Biochemist: The target is an SCP2 domain-containing protein from Chloroflexota.

Target sequence: MEPPPGLTCRDAIRGMPLAFNAHAAAGLRAVIQFRITGAEPGDYYLRIAGGECFFHEGVFDKPDVSIHARSEVWLAIAHGELDGTLAYLTGRYRVEGNVWLLIRLKSLFSATGKA

Starting antibody Fv, numbered sequentially along each chain: VH: EVQLVESGGGLVQPGGSLRLSCAASGFTSFISLDHWVRQAPGKGLEWVASILPSKGITSYADSVKGRFTISADTSKNTAYLQMNSLRAEDTAVYYCARTQIDSDTEVYEGYPGQIEYWGQGTLVTVSS VL: DIQMTQSPSSLSASVGDRVTITCRASQSTDNGVAWYQQKPGKAPKLLIYSDDNLQSGVPSRFSGSRSGTDFTLTISSLQPEDFATYYCQQVDGYIFTFGQGTKVEIK

In silico complex, binder last:
């Protein structure tokens, strides 16, 4: 299901815990930092531990991965207008740290089994 | 040992067709973007086409759109370039190349989009 | 599409010289630039990615930098094995673009 009209980049990231797949995240402890620039700048992070995921505002001291993207780029990914893997491989956003955690985002934040 | 090996080059008449293959071996990558890049004799590098095999997403240079088709067979770890309606200006060495996310989790900062792996090239000559 | 205008098209230099090669992108973008070295009859070799990061195994005499839409490859002290053609490359959207190349020749 596509995000509602008027969704901000903050709203898209803040909503990610609602789609969290605890099975895909079994045993995972990680912090995923977002450093958003562009039209709607902001810093946010997702904290994963114990099969749970929580949204926070701000910058975590030592995140496992840090995603640096313009808000319009991340929103396009969230809306399905831009493939996230191809966007990474073609340089549409920047990543520091554990890039394999980035690749797992789709499986970690999926609607599978939520019917 | 990581290798990309092109094959299928040769001499062909204008208007003809040719299919290039790129066999990959020694890679442990989970995600890759496969490219064809060509170089006409005495000229610079020209990107031709790319494919993300995991998603089937393709892109093409304007000079080849509608004439060339990139594809991949992940079960054979092989990429292809089908070249139709060939022209004299398509004469070049064709390199297959790869951008990938390595299995090593130590990939560090920057913008991907670099082309890390290159084959040795295969010559295509389009001449009457 | 972004065009990459590379300059100079060729240069002559002596071993030990500092060499600077420039690429200019036709438009501003957040994407990084890669630099490649190519010797006659060989495939290109990645030197620099993301503007200023050295690829593994590349000597530290190579460096890259960015200022706005201008990108620079510098060889701080040219060595005999550095005589080659150099290309910059950028990607915008899903379109990859190379500069025209700079041939570095021994004086």
């Amino acid at each position: 299901m596509e995000p509602p009209p008027g969704l901000t980049c903050r709203d898209a990231i803040r909503g990610m815990p609602l789609a969290f797949n605890a099975h895909a995240a079994a045993g995972l402890r990680a912090v995923i930092q977002f450093r958003i620039t562009g039209a709607e700048p902001g810093d946010y992070y997702l904290r994963i531990a114990g099969g749970e995921c929580f949204f926070h505002e701000g910058v975590f001291d030592k995140p496992d991965v840090s995603i640096h993207a313009r808000s319009e780029v991340w929103l396009a990914i969230a809306h399905g207008e831009l493939d996230g893997t191809l966007a990474y491989l073609t340089g549409r956003y920047r990543v520091e740290g554990n890039v394999w955690l980035l690749i797992r985002l789709k499986s970690l934040f999926s609607a599978t089994g939520k019917a | 040992e990581v290798q990309l090996v092109e094959s299928g080059g040769g001499l062909v008449q204008p208007g003809g067709s040719l299919r290039l293959s790129c066999a990959a071996s020694g890679f442990t990558s989970f995600i890759s973007l496969d490219h064809w890049v060509r170089q006409a004799p005495g000229k610079g590098l020209e990107w031709v086409a790319s494919i993300l095999p995991s998603k089937g997403i393709t892109s093409y240079a304007d000079s080849v759109k509608g004439r060339f088709t990139i594809s991949a067979d992940t079960s054979k770890n092989t990429a292809y370039l089908q070249m139709n309606s060939l022209r004299a200006e398509d004469t070049a060495v064709y390199y297959c190349a790869r951008t990938q996310i390595d299995s090593d989790t130590e990939v560090y900062e920057g913008y991907p989009g670099q082309i890390e792996y290159w084959g040795q090239g295969t010559l295509v000559t389009v001449s009457s | 599409d972004i065009q990459m205008t590379q300059s100079p098209s060729s240069l002559s230099a002596s071993v030990g010289d500092r060499v600077t090669i420039t690429c200019r992108a036709s438009q501003s973008t957040d994407n990084g630039v890669a630099w490649y070295q190519q010797k006659p009859g060989k495939a290109p070799k990645l030197l620099i990615y993301s503007d200023d990061n050295l690829q593994s195994g590349v000597p530290s005499r190579f460096s890259g930098s960015r200022s706005g839409t201008d990108f620079t490859l510098t060889i701080s002290s040219l060595q005999p094995e550095d005589f080659a053609t150099y290309y910059c490359q950028q990607v915008d959207g899903y379109i990859f673009t190379f500069g025209q190349g700079t041939k570095v020749e021994i004086k």

Structural biologist: The structures here are modeled, so every effect on binding is a prediction rather than a measurement.

Biochemist: What happens with heavy D104F and light V91Q?

Structural biologist: That design ranks worse than the start. Heavy D104, in CDR-H3, only grazes target W100, while light V91, in CDR-L3, rests against target T90. Glutamine may be too long and polar for that spot, but the mutant has no reliable placement, so its contacts are unknown.

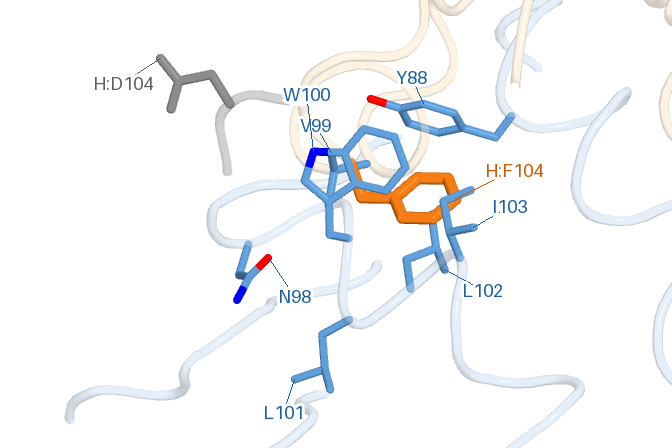
Heavy D104F near target W100, overlaid on the starting pose, with the old side chain gray, the new one orange and target residues blue. Only one of the repeated predictions is pictured each time, with dashes for its possible hydrogen bonds; the text counts only contacts that most of the models share.

Biochemist: How about heavy D102H and G113E, both in CDR-H3?

Structural biologist: They are predicted to impair binding. Heavy D102 hydrogen-bonds to target W100 through backbone, and heavy G113 makes a backbone-to-backbone bond with target L89. Such a close approach may leave no room for glutamate, though the new pose is too uncertain to tell.

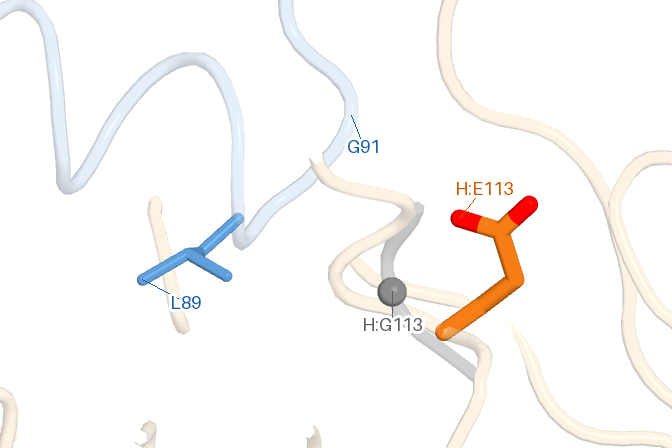
Heavy G113E beside target L89 and G91, overlaid on the starting pose.

Biochemist: And heavy S103K, Y111F and P112D?

Structural biologist: The combination scores below the start. In CDR-H3, heavy S103 has a backbone hydrogen bond to target W100, heavy Y111 lies against target G91, Y93 and R94, and heavy P112 against target Y88 and L89. Aspartate could be costly on that hydrophobic surface, but no dependable pose emerges to separate the mutations.

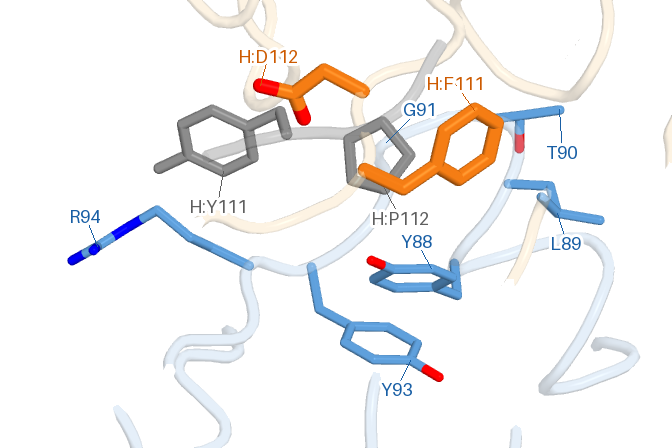
Heavy Y111F and P112D by target Y88, L89 and R94, overlaid on the starting pose.

Biochemist: What about heavy T99W and G113L with light D30E?

Structural biologist: This design is predicted to bind worse. Heavy T99, in CDR-H3, brushes target L89, and light D30, in CDR-L1, forms a salt bridge with target R70. Glutamate keeps the charge, so I suspect the two bulkier heavy residues of crowding target L89. Without a trustworthy pose, that remains a guess.

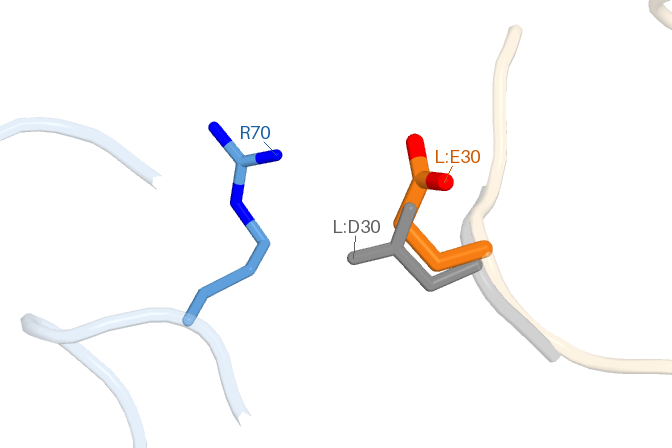
Light D30E near target R70, overlaid on the starting pose.

Biochemist: What do heavy K55S and T99I do?

Structural biologist: They are predicted to improve binding, and this design becomes the current lead. Heavy K55, in CDR-H2, forms a salt bridge with target D83 but sits near the positive target K106. Serine gives up both attraction and possible repulsion, only skimming target D83. Heavy I99 still touches target L89 lightly, with a more hydrophobic side chain. Light N31 also gains a hydrogen bond to the backbone of target T90. Either mutation could be responsible.

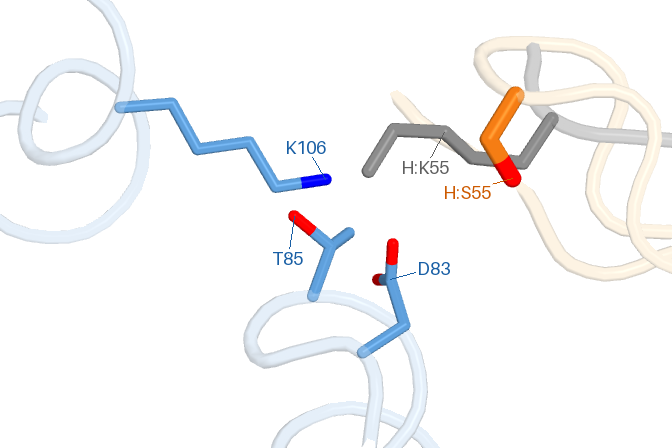
Heavy K55S with target D83, T85 and K106.

Biochemist: Suppose we add heavy S32A and E106V.

Structural biologist: The design ranks worse than the current lead. Heavy position 32, in CDR-H1, grazes target L89 as either serine or alanine. Heavy E106, in CDR-H3, has no consistent partner, and valine just reaches target G97. These contacts don't explain the drop.

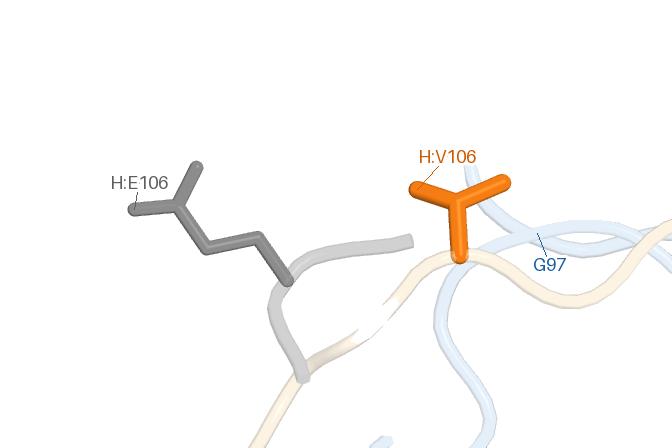
Heavy E106V near target G97, with the earlier binder overlaid on the new pose.

Biochemist: How do heavy S103W, E109A and G113L fare?

Structural biologist: Together they are predicted to diminish binding. In the current lead, heavy S103 leans on target W100, and heavy E109 sits near the likewise negative target E96. Alanine should relieve that repulsion, but the complex cannot be placed reliably. Every replacement of heavy G113 shares this problem, suggesting its bond to target L89 needs glycine, although it never changes alone.

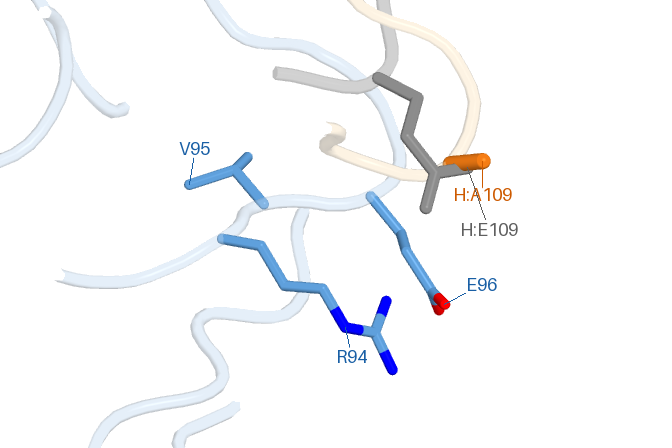
Heavy E109A by target R94, V95 and E96, overlaid on the lead's pose.

Biochemist: And heavy E106Y with light F96P?

Structural biologist: That pair scores below the current lead. The tyrosine gains contact with target G97 and N98, and heavy S55 hydrogen-bonds to target D83. However, light F96, in CDR-L3, covers target T90, and proline loses that contact. Also gone are the light D30 salt bridge to target R70, the light N31 bond to target T90, and the light Y94 contact with target L82. Removing the aromatic ring plausibly loosens the light chain's hold.

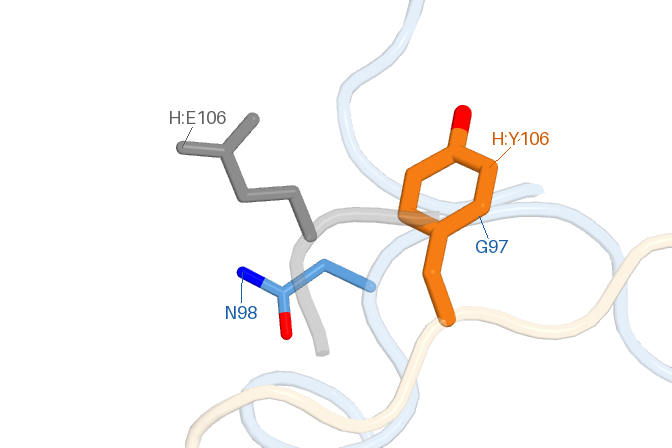
Heavy E106Y with target G97 and N98, with the earlier binder overlaid on the new pose.

Biochemist: What comes of heavy P112G and light G32P?

Structural biologist: The design scores above the current lead and replaces it. Light G32, in CDR-L1, has no lasting contact, whereas proline settles against target G91. Heavy P112 by now only skims target T90 and G91, while glycine lightly touches target Y88 through G91. The light N31 bond to target T90 disappears. Proline may fill a gap while glycine lets CDR-H3 lie closer, but their contributions cannot be separated.

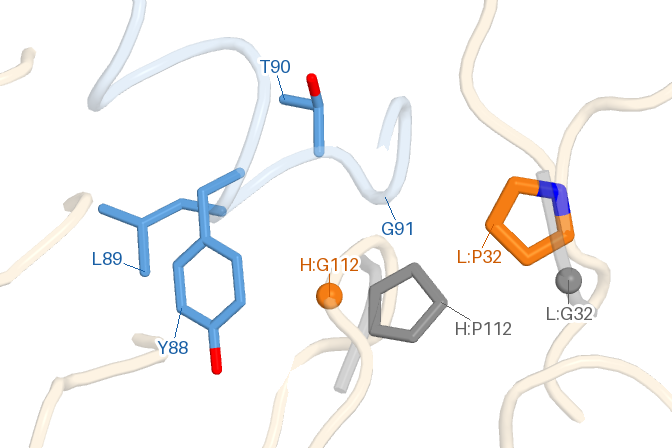
Heavy P112G and light G32P with target Y88, L89, T90 and G91.

Biochemist: What is the effect of heavy I101D and Y108D, in CDR-H3?

Structural biologist: They are predicted to impair binding. Heavy I101 nestles among target Y88, L89, V99, W100 and I103, and aspartate trades all that for a hydrogen bond to target Y88. Heavy Y108 contacts target V99 and bonds backbone-to-backbone with target G97; its replacement does neither. Heavy S103 also leaves target W100. Heavy V107 picks up target V99 and heavy Y111 gains a backbone bond to target G91, but these apparently cannot offset putting charge on a hydrophobic patch.

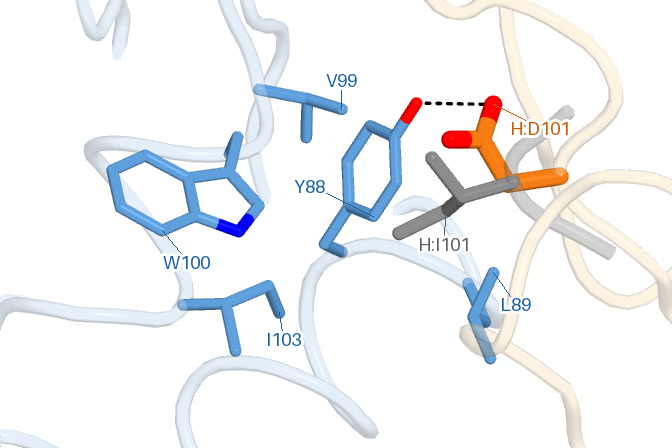
Heavy I101D among target Y88, L89, V99, W100 and I103.

Biochemist: How about heavy L33W, I101F and Y108W?

Structural biologist: That design ranks far worse than the current lead. Heavy L33, in CDR-H1, fits against target L86 and L89, adjoining the patch that heavy I101 fills, while heavy Y108 holds target G97 and V99. All three replacements are larger and may overfill the interface, though no credible pose shows their contacts.

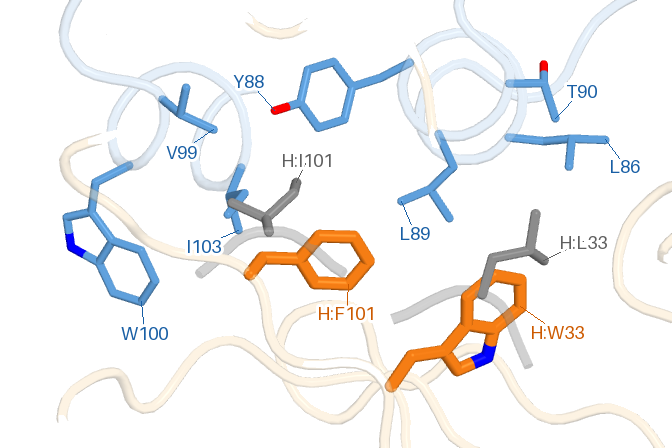
Heavy I101F and L33W with target residues including L86, L89 and W100.

Biochemist: What about heavy S103P and V107K with light D30N?

Structural biologist: These are predicted to boost binding, so all three enter the current lead. Light D30 has only marginal contact with target R70 at this stage, and asparagine rests against it more fully. Heavy P103 touches target W100 less than serine does, heavy position 107 grazes target G97 either way, and heavy I101 loses target L89. Proline might stiffen CDR-H3 helpfully, but the contacts don't clearly account for the gain.

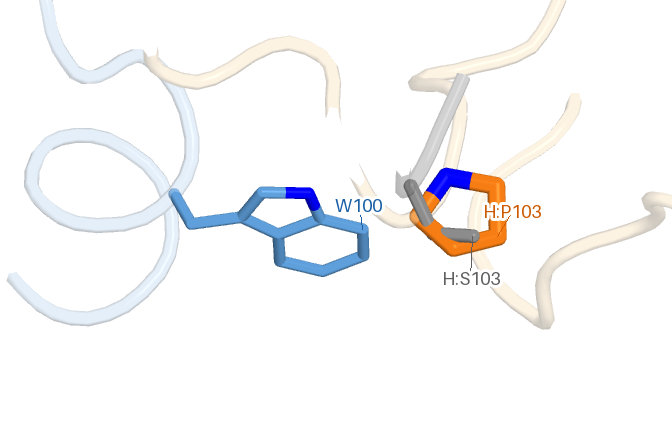
Heavy S103P beside target W100.

Biochemist: And heavy P53E with K107R?

Structural biologist: The result is predicted to bind worse. Heavy position 53, in CDR-H2, makes no regular target contact as either residue, and arginine skims target G97 as lysine does. Heavy I101 and P103 even gain contact with target L89 and W100, respectively. The contacts leave this unexplained, though proline may help shape CDR-H2.

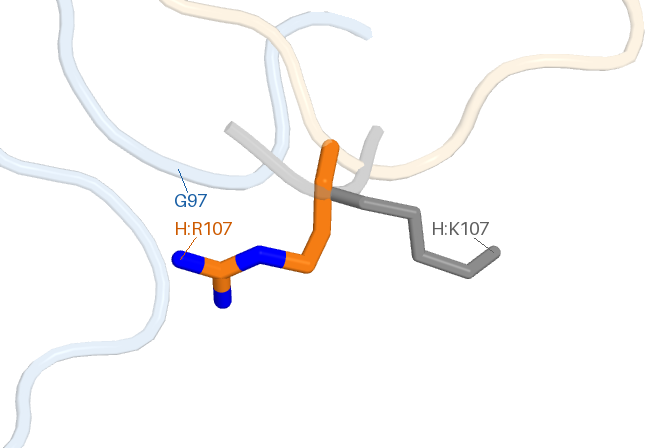
Heavy K107R near target G97.

Biochemist: How do heavy G112F and light N31D compare?

Structural biologist: They score below the current lead. Phenylalanine meets target R94 instead of skimming target Y88 through G91, and light position 31 turns a faint contact with target R92 into a salt bridge. Yet heavy L33 loses target L89, heavy I57 loses target L86, and heavy G110 loses its backbone bond to target V95. The ring may push the heavy chain out of position.

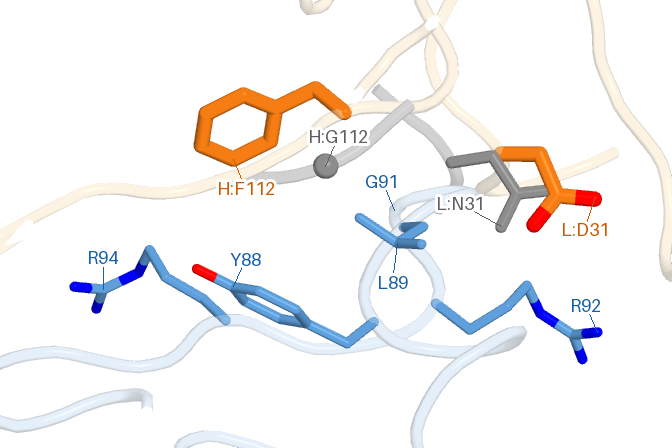
Heavy G112F and light N31D with target residues including L89, R92 and R94.

Biochemist: What happens with heavy I57V, D102Y and G110L?

Structural biologist: They are predicted to diminish binding. In CDR-H2, the shorter valine keeps target D83 but loses target L86. Heavy Y102 and L110 forfeit the backbone bonds to target W100 and V95. Elsewhere, heavy I101 swaps target V99 for L89, heavy I31 leaves target W100, and heavy L33 leaves target L89. Heavy P103 and Y111 gain target W100 and Y88, respectively, which seemingly cannot make up for the lost anchors.

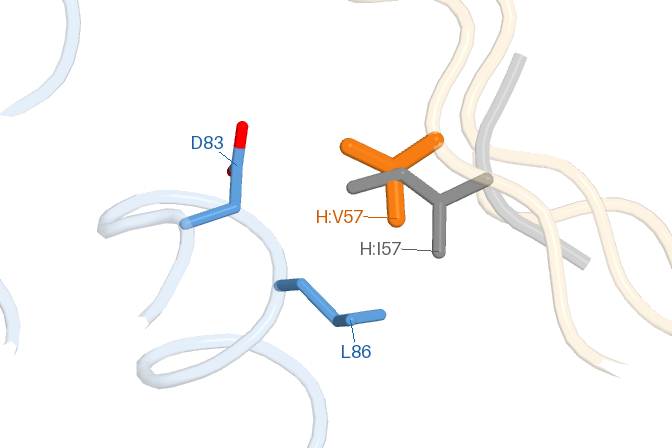
Heavy I57V with target D83 and L86.

Biochemist: Which design is best overall?

Structural biologist: The one carrying heavy K55S, T99I, S103P, V107K and P112G with light D30N and G32P. It ranks far better than the start, with moderate confidence in its modeled interface.

Its sequence: VH: EVQLVESGGGLVQPGGSLRLSCAASGFTSFISLDHWVRQAPGKGLEWVASILPSSGITSYADSVKGRFTISADTSKNTAYLQMNSLRAEDTAVYYCARIQIDPDTEKYEGYGGQIEYWGQGTLVTVSS VL: DIQMTQSPSSLSASVGDRVTITCRASQSTNNPVAWYQQKPGKAPKLLIYSDDNLQSGVPSRFSGSRSGTDFTLTISSLQPEDFATYYCQQVDGYIFTFGQGTKVEIK

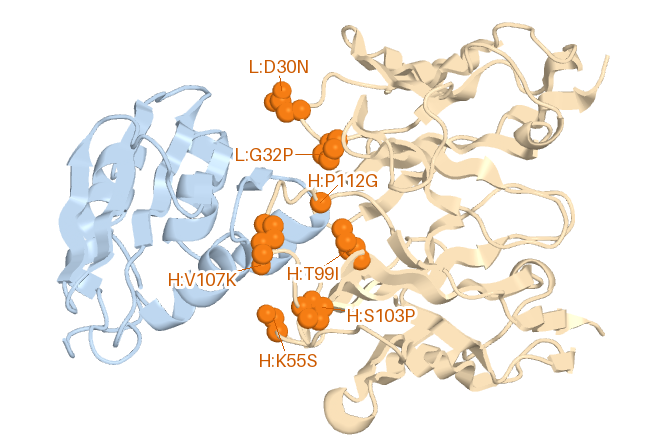
The whole final complex, with the target pale blue, the binder pale orange and side chains differing from the start as orange spheres.

Biochemist: So what does this target want from a binder?

Structural biologist: The predictions favor well-fitted hydrophobic side chains against its helices. Heavy I101 sits among target Y88, V99, W100 and I103, with heavy F30 and I31 also on target W100. Heavy L33, L52, I57 and I99 together cover target T85, L86 and L89. Light V91 and F96 meet target T90, and light Y94 meets target L82 and L86. At the edge, light P32 and N30 contact target G91 and R70.

They also favor a close-lying CDR-H3, with heavy Y111 against target R94 and backbone bonds from heavy D102, Y108, G110 and G113 to target W100, G97, V95 and L89, respectively. Glycine appears to suit heavy positions 110, 112 and 113.

Since every design combines mutations, individual assignments remain inferences. Still, the predictions argue against charge or extra bulk on the hydrophobic patch, removing the ring at light position 96, and trading backbone bonds and hydrophobic fit for a peripheral salt bridge.